A nanobody against a Sulfurihydrogenibium SCP2 domain

An arginine stands out on this site, set in a helix beside an isoleucine and a phenylalanine and able to offer both a positive charge and a long nonpolar stem. It belongs to an SCP2 domain-containing protein from Sulfurihydrogenibium, and the binder facing it is a 125-residue nanobody. All structures and binding effects described here come from computation, and none has been measured.

Target sequence: MNQELHEIKSLIERINQEHISYLEGLNSKVLLEIHLKDGSSVFVEISKHGLKTVKPDLKKTIQNQVILSFKDLKKLIDNPSNILRFLTTGRVKVKGNIREIFEILENL

Starting nanobody: EVQLVESGGGLVQPGGSLRLSCAASGVSLNPLGVGWFRQAPGKGREFVATHYNVNNKDRTNYADSVKGRFTISRDNAGNSVYLQMNSLRAEDTAVYYCLFVDDDDPPVGELYDYWGQGTQVTVSS

This is the structural model for those sequences.
Amino acid sequence: MNQELHEIKSLIERINQEHISYLEGLNSKVLLEIHLKDGSSVFVEISKHGLKTVKPDLKKTIQNQVILSFKDLKKLIDNPSNILRFLTTGRVKVKGNIREIFEILENL
Amino acid sequence: EVQLVESGGGLVQPGGSLRLSCAASGVSLNPLGVGWFRQAPGKGREFVATHYNVNNKDRTNYADSVKGRFTISRDNAGNSVYLQMNSLRAEDTAVYYCLFVDDDDPPVGELYDYWGQGTQVTVSS
């Protein structure tokens, strides 16, 4: 198993455990496209059912998307104030309703 | 139509201060976030500062080169944004541009179409 993939699965598990009550109240979904060092990508769906890894074909159906490297995801977890900086400098890409996405991410 | 007007630039000696203002029309009364960028002659635009408020959480971020010297703020209605610049240095010489981030669509590529003419800051002895 790729070390970064193992870290992502551990992160998903921790967020689900810590935030399940908030997640169950969601009315929308966010798709994270996480780029790994080896050039591969992991897709994670955030929804009322929690966080889970999913197949890439959901890019066609989920409106709210966040696209970033795993390295930058870790930086955002460490210091959330970076998200608007990363968005406006192109390190993170967002599709869909930006306020709705930020509202969800700020509660995780 | 969105119009952004930056003001408050000028010529100032090293160590001096300036306060930049940016007013916007055609944007929502409560944009998600605001920011300042600058561009020196012959260089690309560089990040200076951002501020956003979501879920009653205020977040600010500054470029390392301006931390402790510059302060971003916005008025209570969210229609104007400010940059207080203290302890100015020659390397701060640039055209400064403001940025507003609304709720929808990727802002970087489309927001470049909303850049105003900027305001010139010149720091020279």
């Amino acid at each position: 198993m790729n070390q970064e993939l193992h870290e992502i699965k551990s992160l998903i598990e921790r967020i689900n455990q810590e935030h399940i009550s908030y997640l169950e109240g969601l009315n929308s979904k966010v798709l994270l496209e996480i780029h790994l060092k080896d050039g591969s990508s992991v897709f994670v769906e955030i929804s009322k059912h929690g966080l889970k890894t999913v197949k890439p074909d959901l890019k066609k159906t989920i409106q709210n998307q966040v696209i970033l490297s795993f390295k930058d995801l870790k930086k955002l977890i460490d210091n959330p104030s970076n998200i608007l900086r990363f968005l406006t400098t192109g390190r993170v890409k967002v599709k869909g309703n930006i306020r709705e996405i930020f509202e969800i991410l700020e509660n995780l | 139509e969105v119009q952004l007007v930056e003001s408050g630039g000028g010529l100032v000696q090293p160590g001096g201060s300036l306060r930049l203002s940016c007013a916007a029309s055609g944007v929502s009364l409560n944009p998600l976030g605001v920011g300042w960028f600058r561009q020196a002659p012959g260089k690309g635009r560089e990040f200076v500062a951002t501020h956003y408020n979501v879920n009653n959480k205020d977040r600010t971020n500054y470029a390392d080169s301006v931390k402790g010297r510059f302060t971003i703020s916005r008025d209570n209605a969210g229609n104007s944004v400010y940059l207080q610049m203290n302890s100015l240095r020659a390397e701060d010489t640039a055209v400064y541009y403001c940025l507003f981030v609304d709720d929808d669509d990727p802002p970087v590529g489309e927001l470049y179409d909303y850049w105003g003419q900027g305001t010139q800051v010149t720091v020279s002895s």

Numbering runs sequentially along each chain and follows no antibody scheme. The arginine is target R99, which meets binder N30, L32 and D103. The nanobody's CDR2 reaches target P80, L84 and F102 through E106, while its framework covers target S81, R85, T88 and T89. Each variant is compared with the baseline, the best design so far, and mutations always refer to the binder.

G109S ranks about level with the starting design. Neither glycine nor serine at this CDR3 position keeps a steady contact with the target, so the added hydroxyl has no evident partner.

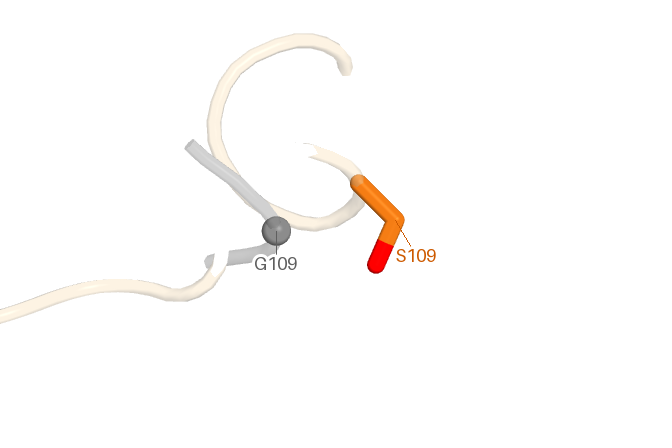
G109S, with no target residue near enough to draw; close-ups show the old side chain in gray, the new in orange and target residues in blue. These views use one predicted model apiece and draw its polar contacts as dashes; some don't hold up in repeat predictions, and the text doesn't count them.

P107M leaves the modelled interaction essentially unchanged. Both proline and methionine lack a lasting target contact at this point in CDR3. Neighbouring binder V108 comes to rest against target I98, without apparent benefit.

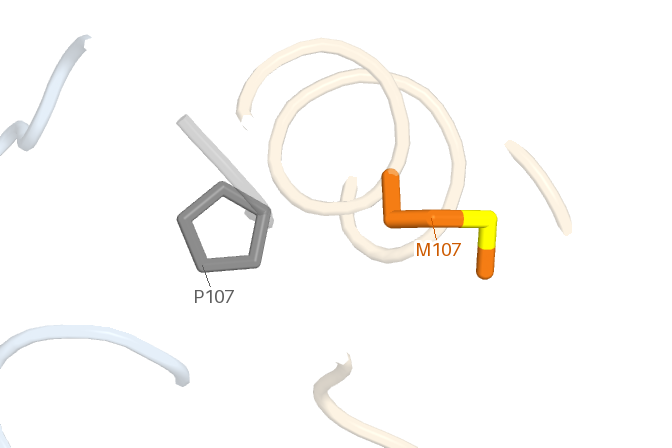
P107M, with the old binder overlaid on the new pose and no target residue in drawing range.

V101I is predicted to weaken binding. The CDR3 valine lies against target L84, and isoleucine keeps that contact while also reaching T88. Extra contact does not help here, perhaps because the additional carbon crowds a space that valine already fills.

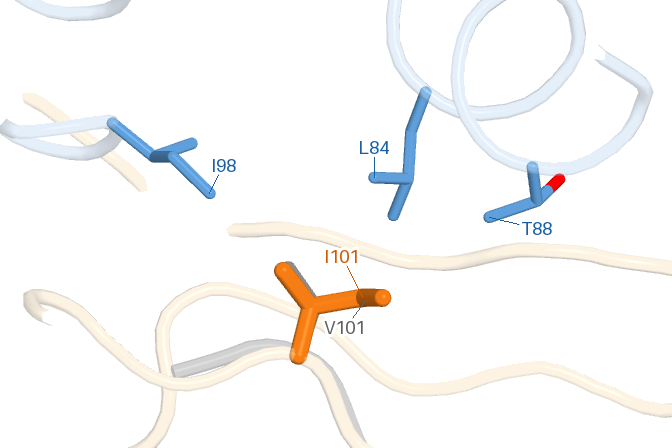
V101I with target L84, T88 and I98.

N55S+R59G ranks far lower, and the complex can no longer be modelled with confidence. In the baseline's CDR2, N55 hydrogen-bonds to the backbone of target E103, while R59 lies along target P80 and S81 and forms a salt bridge with E106. Losing that charge pair is a plausible cause, but the two mutations cannot be separated.

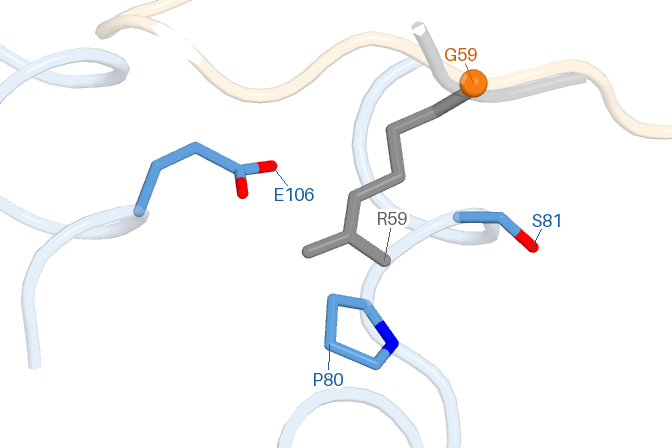
R59G with target P80, S81 and E106, the variant overlaid on the earlier design's pose.

D113M is expected to be a stronger binder and becomes the baseline. The CDR3 aspartate has no steady partner, whereas methionine settles against target T88, whose methyl group probably suits a flexible nonpolar chain. Elsewhere, binder D102 gains a salt bridge with target R99, and binder T60 and N61 gain contacts with target S81. Binder L32 loses target I98 and binder N55 loses its backbone partner at E103, so the gain may involve a wider adjustment of the interface.

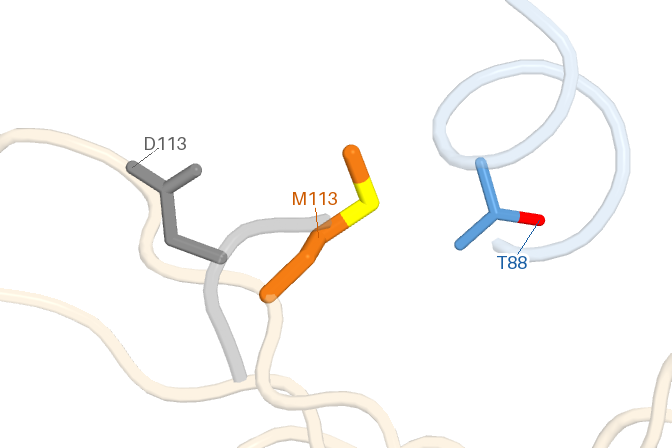
D113M with target T88, the old binder overlaid on the new pose.

With V54G+V108L, predicted binding stays about the same. In CDR2, glycine gives up valine's packing against target F102, E103 and E106, only grazing the last. In CDR3, leucine keeps target Q63 and adds N97. The effects may cancel, or both may be small.

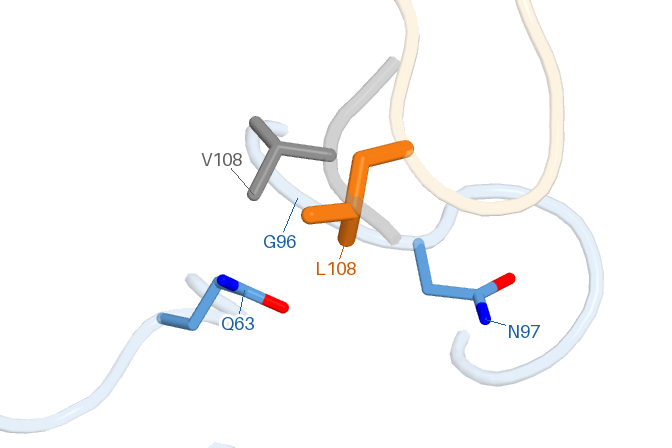
V108L with target Q63, G96 and N97.

L99A+E110L, both in CDR3, makes the modelled interaction much weaker. Alanine no longer reaches target T88, and the leucine at 110 loses even the glutamate's faint touch on target I98. Binder F37 also loses target T89, and binder Y52 loses its hydrogen bond to the target P80 backbone. New hydrogen bonds from CDR2 do not make up the difference. A gap beside T88 could be responsible, though neither mutation is tested alone.

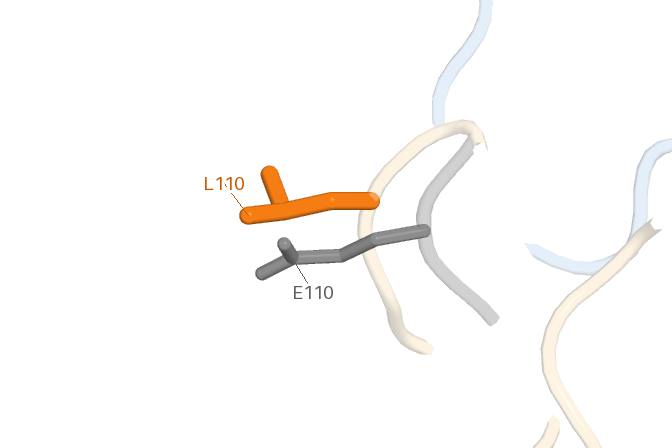
E110L, with no target residue close enough to draw.

V54A ranks alongside the baseline. Alanine drops the contacts with target F102, E103 and E106, suggesting that this CDR2 valine contributes little despite touching the helix.

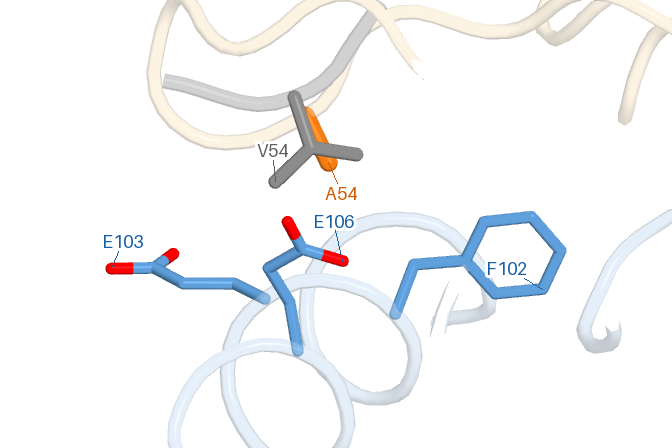
V54A with target F102, E103 and E106.

L99I is predicted neither to strengthen nor to weaken binding appreciably. Isoleucine sits against target T88 as leucine does. Nonpolar bulk of this size seems acceptable with either branching pattern.

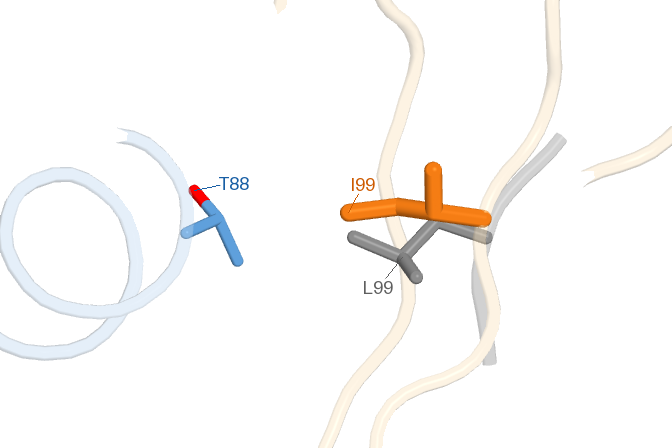
L99I with target T88.

The N55P+L111R variant is expected to be a weaker binder. Proline packs against target E103, which the CDR2 asparagine only brushes in this baseline. In CDR3, arginine abandons leucine's contacts with target L87 and I98, and binder Y52, T60 and N61 lose contacts with target S81. A charge is a poor match for the nonpolar L87 and I98, but proline's constraint on the backbone could also contribute.

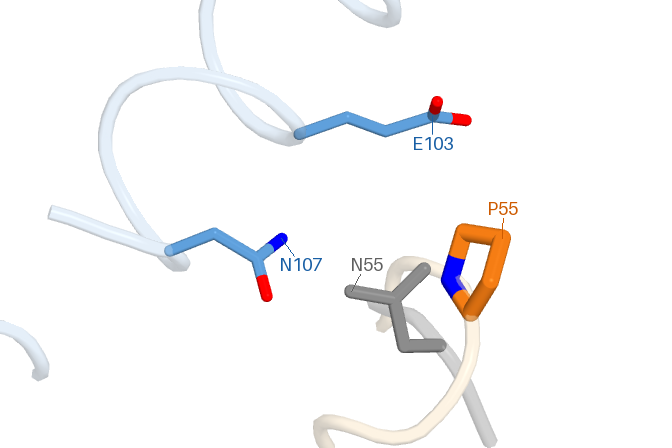
N55P with target E103 and N107.

V54I produces no clear change in rank. Isoleucine keeps target F102 and E103 and exchanges E106 for R99, while binder N55 gains a hydrogen bond to target E103. Position 54 appears as indifferent to a slightly larger side chain as to a smaller one.

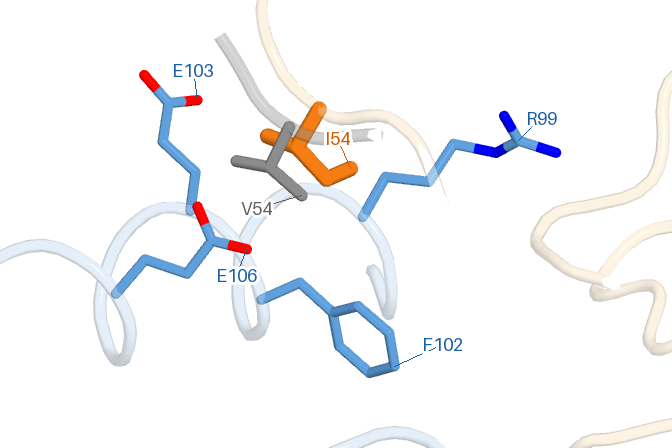
V54I with target R99, F102, E103 and E106.

T50W+G109N is predicted to weaken binding greatly. The CDR2 threonine touches target L84, and tryptophan spreads onto R85 and T88 as well. In this baseline binder G109 shares a backbone hydrogen bond with target G96; asparagine still bonds to that backbone and packs against G96, N97 and I98. Meanwhile binder F37, Y52 and R59 lose target T88, F102 and S81, respectively. The large ring may be displacing its neighbours, although the asparagine cannot be ruled out.

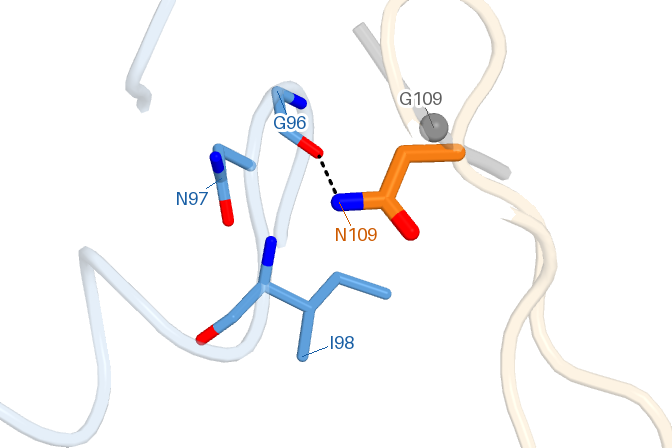
G109N with target G96, N97 and I98.

For V108Q+L111V, the modelled interaction is about as strong as before. Glutamine lets go of target Q63, while valine preserves leucine's contacts with target L87 and I98. This fits a dispensable contact at binder 108 and a position 111 that accepts a smaller nonpolar residue.

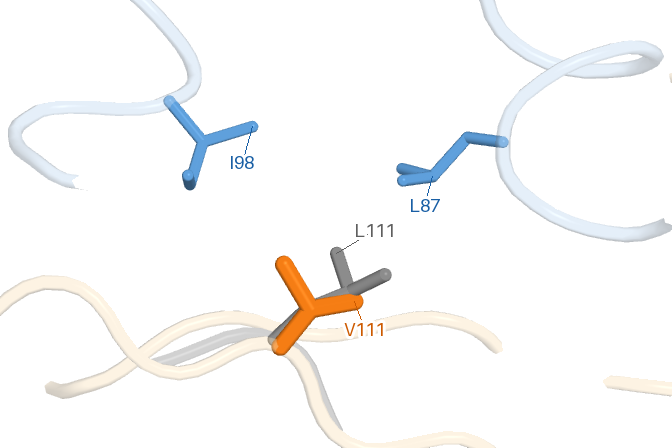
L111V with target L87 and I98.

R59K+G109S ranks higher and is carried forward as the baseline, together with D113M. Lysine keeps the salt bridge with target E106 and packs against that residue instead of S81. Serine retains the backbone hydrogen bond with target G96 and adds contact with I98, which binder L32 also regains. G109S made no difference in the starting design, but there it had no steady target contact, so that result cannot tell us which mutation matters here.

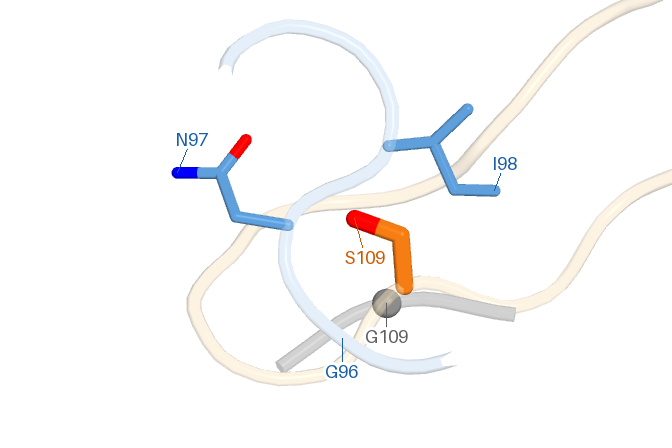
G109S with target G96, N97 and I98.

N53T holds the same rank, or nearly so. This CDR2 position makes no consistent target contact with either small polar side chain.

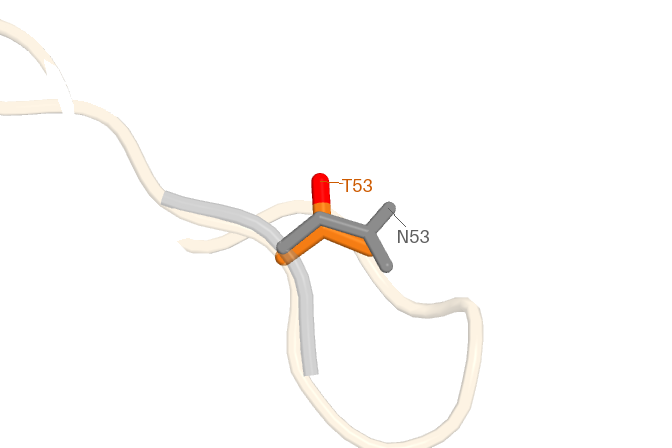
N53T, with no target residue near enough to appear.

N30D is expected to bind about as well as the baseline. The CDR1 aspartate keeps the backbone hydrogen bond with target R99 and adds a salt bridge to it, but binder D102 loses its own. The arginine seems simply to trade one acidic partner for another.

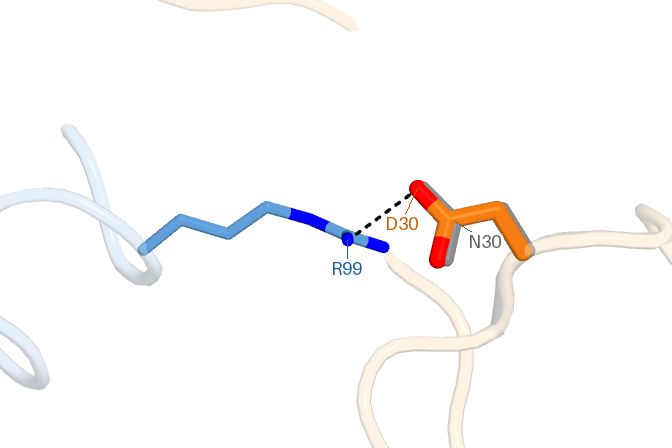
N30D with target R99.

K59R+D103V has little effect on predicted binding. Arginine maintains the salt bridge with target E106 and touches S81 again. In CDR3, valine gives up aspartate's salt bridge with target R99 but packs against I98 and R99, both of which binder L32 loses. Nonpolar contact may substitute for this charge pair, though the paired mutations leave that uncertain.

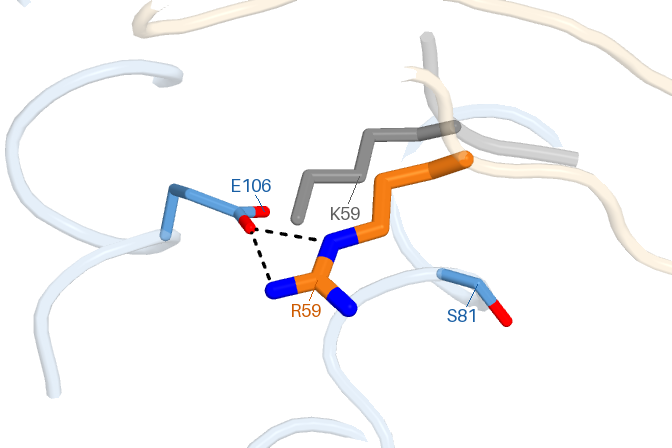
K59R with target S81 and E106.

The best design overall is R59K+G109S+D113M, which ranks higher than the starting nanobody and has a confidently predicted interface.

Final nanobody: EVQLVESGGGLVQPGGSLRLSCAASGVSLNPLGVGWFRQAPGKGREFVATHYNVNNKDKTNYADSVKGRFTISRDNAGNSVYLQMNSLRAEDTAVYYCLFVDDDDPPVSELYMYWGQGTQVTVSS

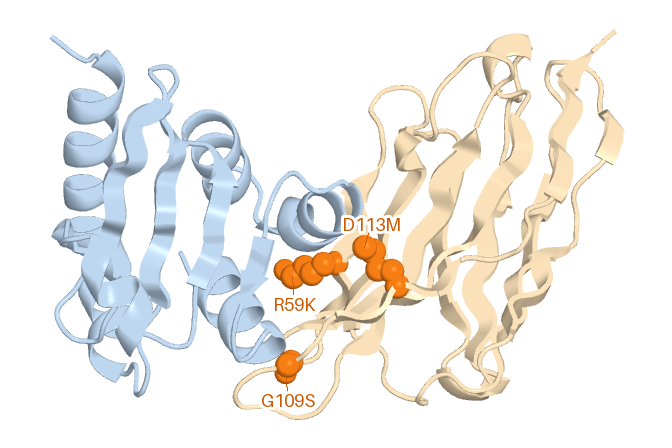
The final complex, with the target in pale blue, the binder in pale orange and the side chains that differ from the start as orange spheres.

The predictions favor nonpolar cover for target T88, from methionine at binder 113 and leucine or isoleucine at 99, and for target L87 and I98, from leucine or valine at binder 111. Beside target L84 they favor modest side chains, valine at binder 101 and threonine at 50. Target E106 is best served by a positive residue at binder 59, and serine at binder 109 fits along target G96 and I98. Binder Y52 and the framework residues F37, F47 and N61 make much of the remaining interface, but are never mutated, so their preferences are unknown. Target R99 pairs with binder acids, yet a further acid brings no predicted gain, and binder positions 53, 54 and 108 appear permissive.

The clearest thing to avoid is isoleucine at binder 101. On the less certain evidence of paired mutations, the predictions also disfavor tryptophan at 50, alanine at 99, arginine at 111 and loss of the charge at 59, and their companion mutations remain under suspicion too.